Mutating a minibinder against a Verticillium But2 domain protein

The target was the ubiquitin 3 binding protein But2 C-terminal domain-containing protein from Verticillium.

Target sequence, possibly a single domain: MKWTSAIPLALLSALSTASPLPQEEPDSYDTPSDLTIYNLKIDAPSVPDLHNKLLSKSTDQVGLFPNAPALEFYLTTRPQEATTLATYPIGIVHEALVLTGTNSLYDLKTTQPDLVEVTPGTTFSVNEFTLDEPSGQVSWRGAKDSAWVAFPSSADPEGFEIKWKNPDAITIQNFFPVRIVYQKVEQ

Starting minibinder sequence: QRFLDYPENREMYNKLYRLFREMKAAGVKLEYLRRFVRELDNARSKEELEEIYEEYRRLLEEARAQ

The predicted pose of the binder on its target:
């Protein structure tokens, strides 16, 4: 029984002509009917096996995992501003994409930031993403000479894990530099 | 899938969401916030959700009285 998706299904069946007046409900969360939902997609034309693939997750690690559903998210601010990529569907405790790590090589993960105790010396960043509307590119902190990279996953032989690599990161493993773009989930 | 996520629990869901935000704003310790979420994940009935709500609403009132 799929009652948990009544709001999304209501969106499909509620080709309603009514635009309800805003209620004085708490504005502590957005309703699903008002959200623009996005996917992340790899832009790597020179690596055909990765190019145009939608990102998903395995446990909390964001990457390319063939048997997992595509990650869906929404923005808490406008794309040109530093923002949080909050996962969809909306939970009681917001879940968001985070970059975290210690050695200039950071894992892209999902987490519930309000419930995390960050170890001293660990980068833990939830609200510094920028989405460029003309290109669709996603970036972090505006850092120069840094890039998204796809590493073969040790946990899934068919999978890849997404990381952010600063220039001074020491890596011996093979990886593919990639770009990541966002795109709307069409109704 | 959590019992809380079923559509029939939408009103309770919204109350619990507001309660979480209020507890966080009131400075309730992280260990209690984690316990709140764990209890919600494990709830199997409307009665359990209501019990959780009332327990943590009392915690919030105590935190605000400080």

All structures and binding effects described here were inferred by computation rather than observed in experiments.

1. The first design introduced Arg21Lys and Arg34Lys into the starting binder, which served as the template, and the modelled interface was essentially unchanged in quality. Arg21, in helix 1, had made no steady contact, whereas Arg34, in helix 2, had rested against target Leu115 and hydrogen-bonded to its backbone. Lysine preserves the positive charge but offers fewer hydrogen-bond donors. This design could not be placed reliably on the target, so the lysines' contacts were unknown. Neither mutation was kept.

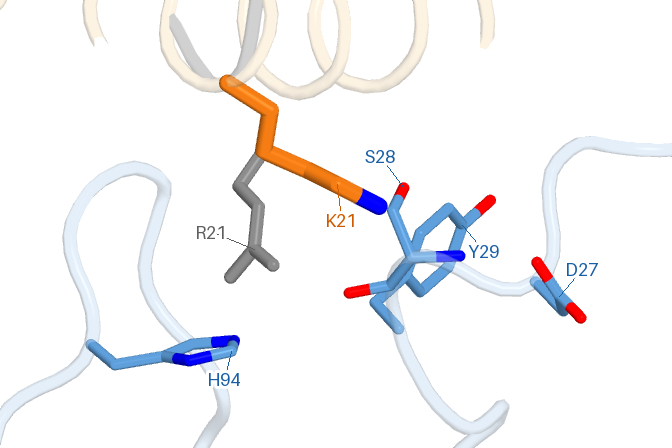
Arg21Lys overlaid on the template's pose near target Asp27, Ser28 and Tyr29, with the old side chain gray, the new one orange and target residues blue. Here and below, any dashes link polar atoms that lie close in one sampled model; the text follows the consensus of the predictions, so the two can differ.

2. With Tyr17Met and Lys24Pro, both in helix 1, the modelled interface deteriorated. Tyr17 had lain against target Ser28, Tyr29 and Ile92, and Lys24 against target Asp114. No dependable binding geometry emerged for the mutant. Losing the aromatic ring or straining the helix with proline could each have contributed, and the template was retained.

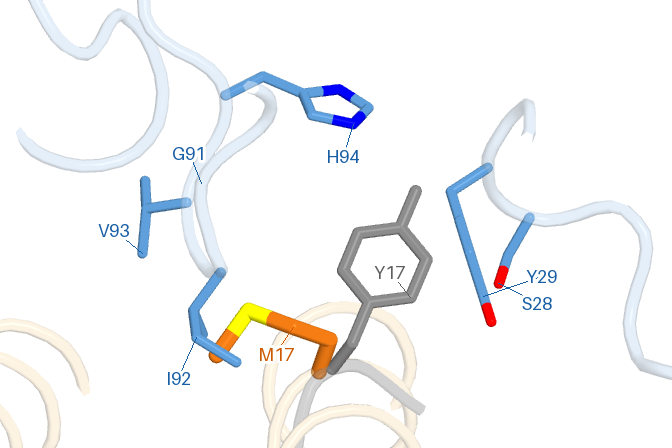
Tyr17Met overlaid on the template's pose beside target Ser28, Tyr29 and Ile92.

3. The single mutation Leu33Lys, in helix 2, improved the modelled interface greatly. Leucine had only grazed target Leu115, and lysine lightly brushed both Leu115 and neighboring Asp114. Elsewhere, binder Arg21 gained a salt bridge to target Glu25, while binder Val37 lost contact with target Val93. Added positive charge may have suited this acidic site, although such faint local contacts did not explain the size of the gain. This design became the template.

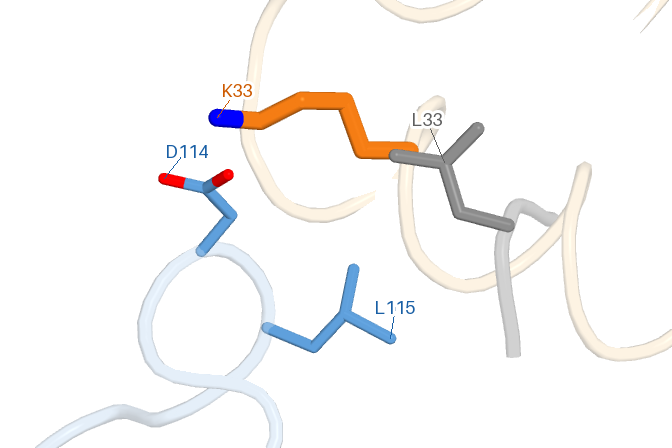
Leu33Lys beside target Asp114 and Leu115.

4. Tyr17Leu and Arg34Tyr came next, and the modelled interface deteriorated sharply. In the template, Tyr17 had hydrogen-bonded to the backbone of target Pro26 and contacted two target loops, at Asp27 and Ser28 and from Ile90 to Ile92. Arg34 had held the backbone of target Leu115. A leucine side chain cannot form hydrogen bonds, and tyrosine lacks arginine's charge and flexibility, so either mutation might have removed an anchor. The mutant's placement was uncertain, and both were discarded.

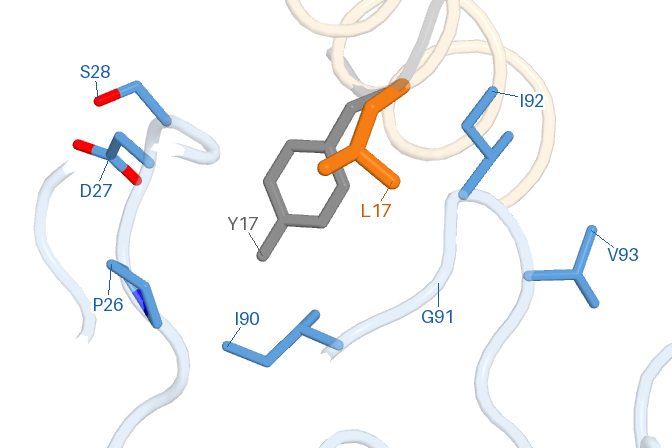
Tyr17Leu overlaid on the template's pose, with target Pro26 to Ser28 and Ile90 to Val93.

5. Phe20Pro caused a large deterioration of the modelled interface. From helix 1, the phenylalanine had pressed against target Ile92, Val93, Asp114 and Leu115, a mostly hydrophobic patch. Proline offers much less surface and lacks the backbone amide hydrogen that a helix uses, so it probably compromised both packing and helix shape. No reliable bound arrangement was found, and Phe20 stayed.

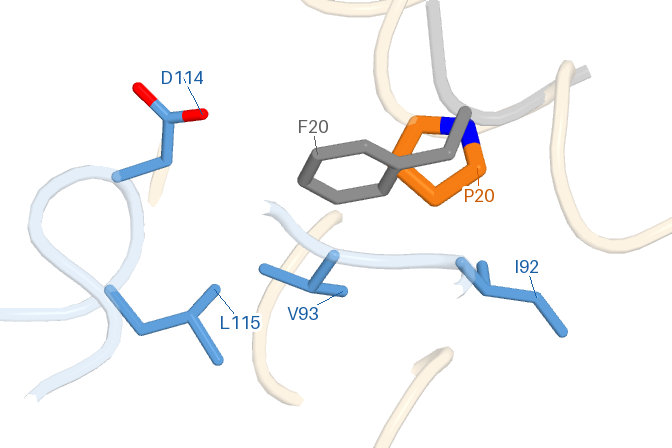
Phe20Pro overlaid on the template's pose near target Ile92, Val93, Asp114 and Leu115.

6. When Leu30Phe was introduced in helix 2, the modelled interface deteriorated greatly. Leucine had contacted target Leu115 and Glu117; phenylalanine kept these partners and also reached Val116. However, binder Arg34 no longer packed against target Leu115. The bulkier ring may have disturbed the fit of its neighbor one turn along the helix, a cost that touching more of the target did not repay. The template kept Leu30.

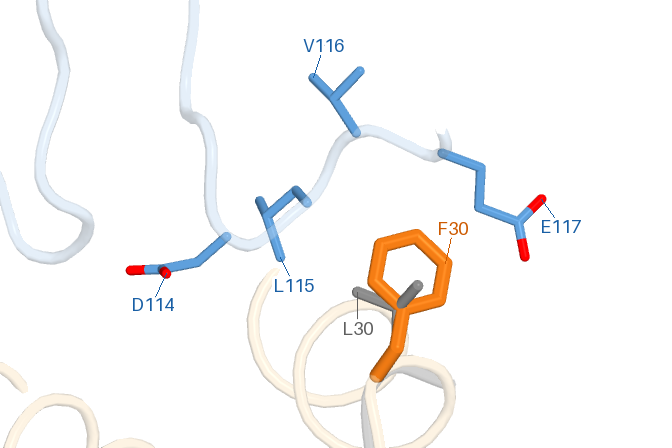
Leu30Phe alongside target Leu115, Val116 and Glu117.

7. Asn14Leu, in helix 1, left the modelled interface about as favorable as before. Asparagine had touched target Ser28 and Tyr29 and hydrogen-bonded to the latter's backbone, whereas leucine found no lasting partner. The binder shifted, and its Tyr17 lost both the hydrogen bond to target Pro26 and contact with target Ser28. The contacts did not reveal why these losses were tolerated. The mutation was not carried forward.

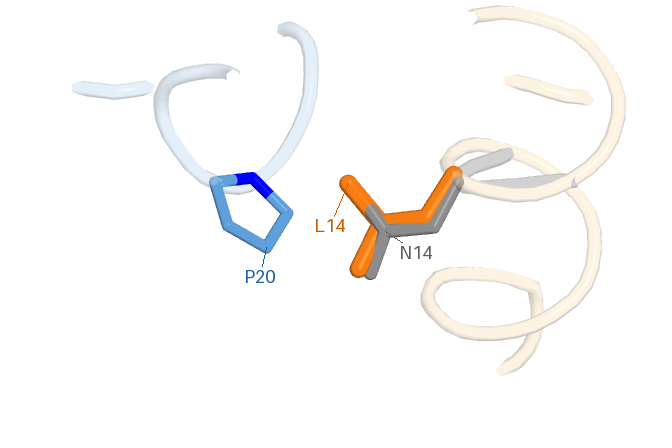
Asn14Leu with target Pro20, the template being overlaid on the new pose.

8. The next design combined Arg10Tyr with Leu40Ala, and its modelled interface deteriorated. In helix 1, Tyr10 reached target Tyr29, Thr31 and Pro32, where arginine had made no steady contact. In helix 2, Ala40 sat against target Ile92, which leucine had only skimmed. The binder had moved, gaining contacts with target Ile90 and Val93 but losing the hydrogen bonds from its Tyr13 and Tyr17 to the backbones of target Ile92 and Pro26, respectively. These losses may have outweighed the new packing, and the template stood.

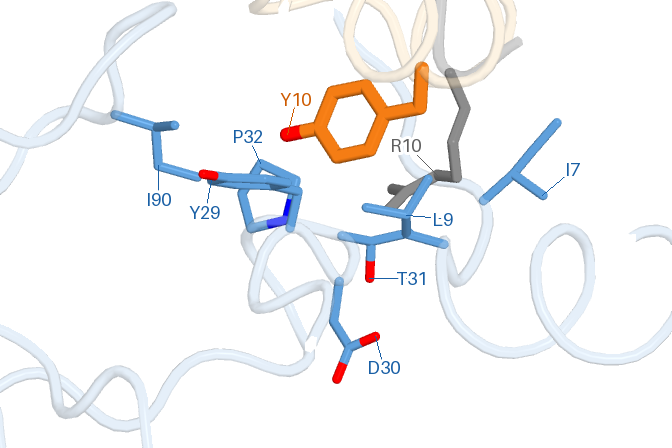
Arg10Tyr near target Tyr29, Asp30, Thr31 and Pro32, with the template overlaid on the new pose.

9. Glu39Asp in helix 2 and Leu59Ile in helix 3 together improved the modelled interface. Neither position touched the target consistently before or after. Binder Asn14 nevertheless gained a hydrogen bond to target Asp30, and binder Leu40 settled against target Ile92. These conservative mutations may have adjusted how the helices presented other side chains, but their separate effects were unknown. Both entered the template.

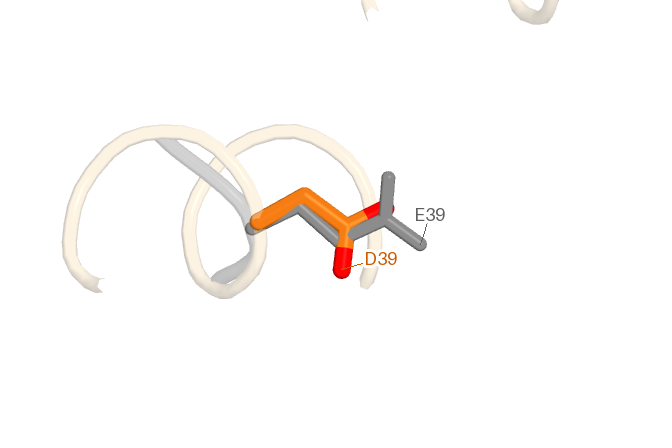
Glu39Asp, with no target residue near enough to be shown.

10. With Tyr17Arg and Tyr32Asp, the modelled interface improved. Like tyrosine, Arg17 hydrogen-bonded to the backbone of target Pro26 and lay against target Ile90 and Ile92. It added a salt bridge to target Glu25 and a hydrogen bond to the backbone of target Gly91. Binder Arg21 meanwhile switched its salt bridge from target Glu25 to Asp27. Arginine's long hydrocarbon stem and charged tip seemed suited to this junction of hydrophobic and acidic loops. Position 32, in helix 2, made no steady contact in either form, though an indirect contribution remained possible. This design became the template.

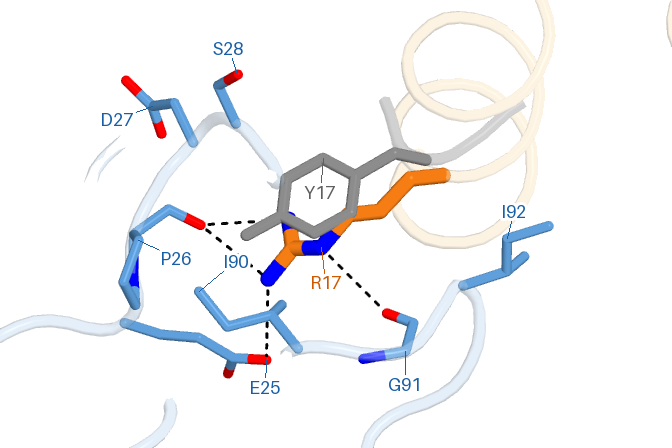
Tyr17Arg among target Glu25, Pro26, Asp27 and Ile90 to Ile92.

11. Arg17Ser paired with Phe20Asp made the modelled interface deteriorate severely. Serine was probably too short to span the target's Glu25 and Ile92 loops as arginine had. Aspartate put a negative charge where Phe20 had met hydrophobic Val93 and Leu115 and acidic Asp114 of the target. Both explanations were tentative because the mutant's position on the target was unresolved. The pair was dropped.

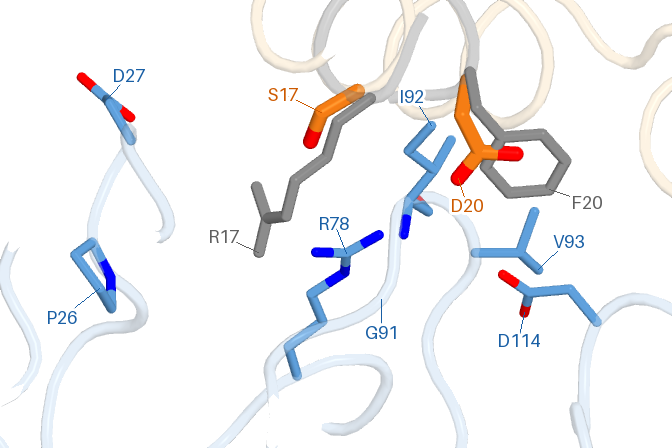
Arg17Ser and Phe20Asp with target Pro26, Ile92, Val93 and Asp114.

12. Leu16Ser and Arg17Tyr, adjacent in helix 1, produced a large deterioration in the modelled interface. Leu16 had leaned on target Ile92, which serine scarcely reached. Tyr17 touched target Pro26 and Ile92 but lacked arginine's salt bridge and hydrogen bonds, and binder Arg21 lost its bridge to target Asp27. Reduced hydrophobic cover and lost charge pairing may both have mattered. The template was left as it was.

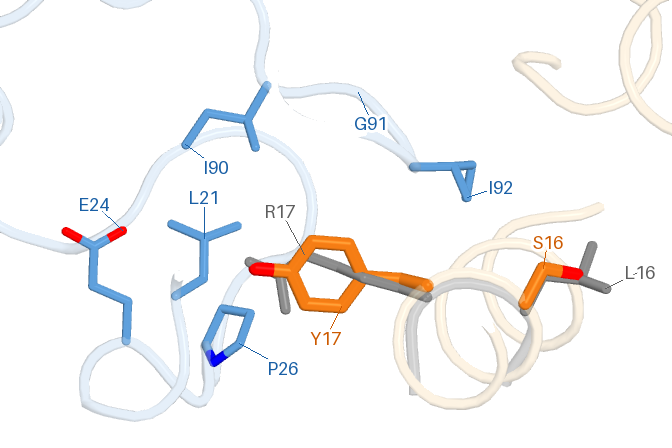
Leu16Ser and Arg17Tyr near target Pro26, Ile90 and Ile92, with the template overlaid on the new pose.

13. After Arg10Tyr alone, the modelled interface held roughly level. In this template, Arg10 had contacted target Tyr29 and formed a salt bridge with target Asp30. Tyrosine maintained neither interaction, and binder Arg17 lost its packing against target Ile90. The bridge therefore appeared dispensable, as can happen when water competes for charged groups. Arg10 was retained.

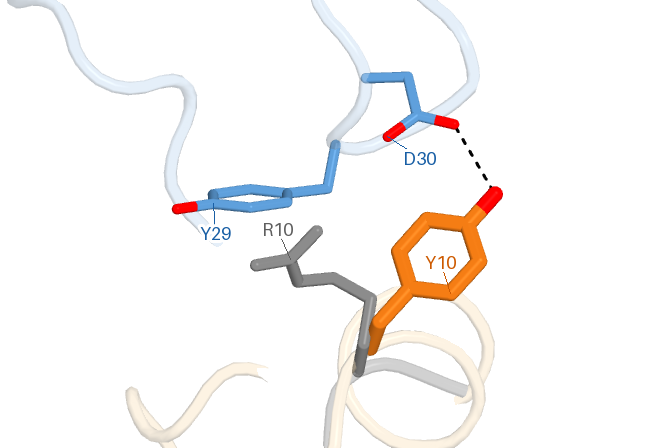
Arg10Tyr beside target Tyr29 and Asp30.

14. The modelled interface deteriorated with Arg17Val. Valine still touched target Ile92, but its short, nonpolar side chain could neither pair with target Glu25 nor hydrogen-bond to the target backbone. The bridge from binder Arg21 to target Asp27 also disappeared. Because this mutation isolated position 17, it suggested that arginine's reach and polar tip contributed beyond simple hydrophobic contact. Arginine stayed in the template.

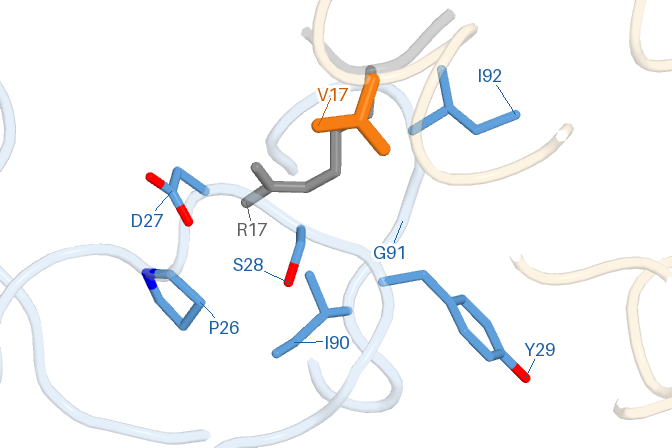
Arg17Val with target Pro26 to Tyr29 and Ile90 to Ile92.

15. In the design carrying Leu4Phe and Arg17Asn, the modelled interface deteriorated greatly. Position 4, in a binder loop, contacted target Ile92 with either side chain. Asn17 touched target Tyr29 and hydrogen-bonded to the backbone of target Ile92, but offered no charge for target Glu25. The binder shifted, losing the bridge from its Arg10 to target Asp30 and the hydrogen bond from its Asn14 to target Tyr29. Shortening residue 17 plausibly contributed, although the added ring could not be excluded as a cause. Neither mutation was adopted.

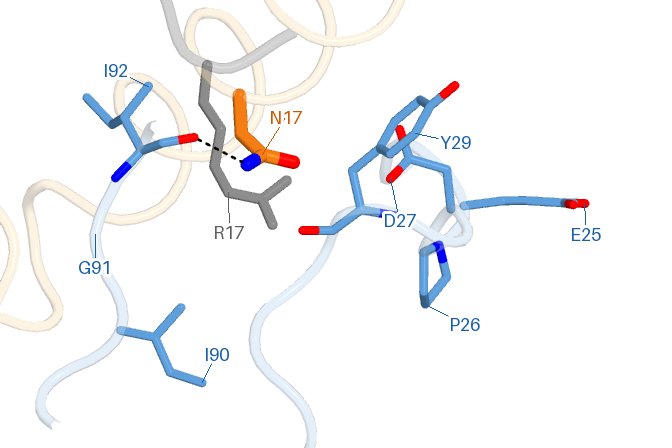
Arg17Asn amid target Glu25, Pro26, Tyr29 and Ile92.

16. Leu40Lys led to a steep deterioration of the modelled interface. Leucine had rested on target Ile92, and the lysine design could not be positioned with confidence. A charged group would be costly to bury against isoleucine, which may explain the contrast with the same substitution at binder position 33, near acidic target Asp114. The template kept Leu40.

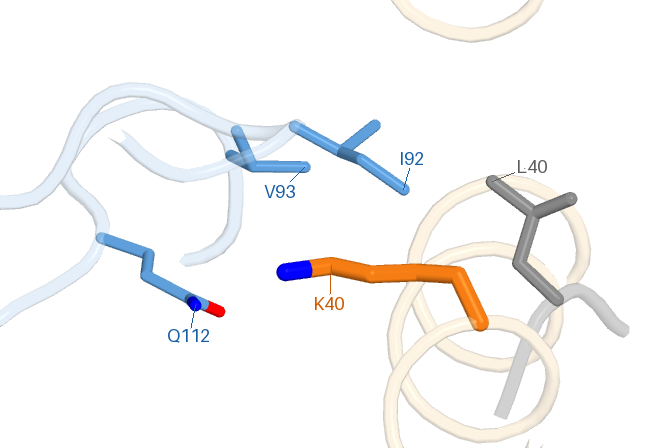
Leu40Lys near target Ile92, Val93 and Gln112.

17. Arg10His and Lys24Tyr were made together in helix 1, and the modelled interface deteriorated sharply. His10 only brushed target Asp30, and Tyr24 touched target Asp114, but the salt bridges to both aspartates were gone. Binder Leu16 and Val37 also lost contact with target Ile92 and Leu115, respectively. Binder Arg21 gained a bridge to target Glu25 but approached the like-charged target Arg78. The tolerance of position 10 in design 13 cast suspicion on Lys24Tyr without isolating it. Both mutations were set aside.

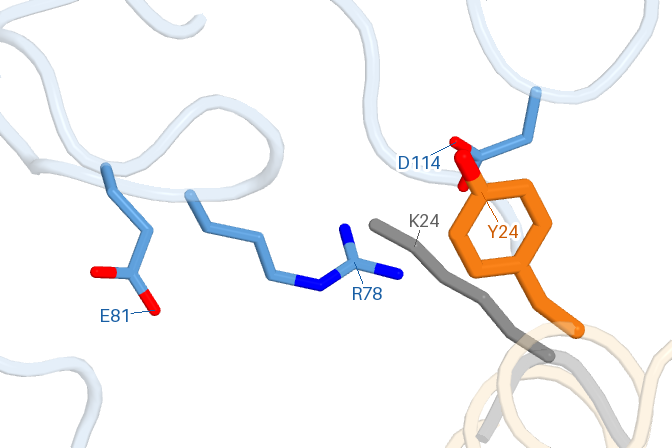
Lys24Tyr with target Arg78, Glu81 and Asp114.

The best design overall was design 10, which carried Tyr17Arg, Tyr32Asp, Leu33Lys, Glu39Asp and Leu59Ile. Its interface was predicted with confidence and was greatly improved over that of the starting binder.

Final sequence: QRFLDYPENREMYNKLRRLFREMKAAGVKLEDKRRFVRDLDNARSKEELEEIYEEYRRILEEARAQ

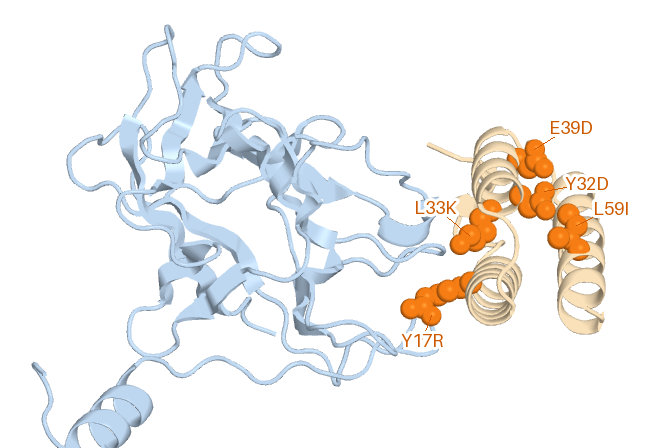
The whole final complex, with the target pale blue, the binder pale orange and side chains that differ from the start shown as orange spheres.

The predictions favored a binder that covered the target's hydrophobic loop residues and placed positive charge beside its acidic ones. Binder Leu4, Tyr13, Leu16 and Leu40 surrounded target Ile92, while binder Phe20, Leu30, Arg34 and Val37 gathered around target Leu115. Tyr13 and Arg34 also hydrogen-bonded to the target backbone. Position 17 was best served by arginine, which combined packing, backbone hydrogen bonds and a salt bridge to target Glu25. Binder Arg21 and Lys24 paired with target Asp27 and Asp114, and lysine was strongly preferred to leucine at position 33. Binder positions 10 and 14 each tolerated a substitution.

The predictions disfavored proline in place of the ring at binder position 20, a bulkier phenylalanine at 30, lysine at the hydrophobic position 40 and short, uncharged side chains at 17. Designs with aspartate at 20, serine at 16 or no lysine at 24 also fared poorly, although those mutations were tested only in combination with others.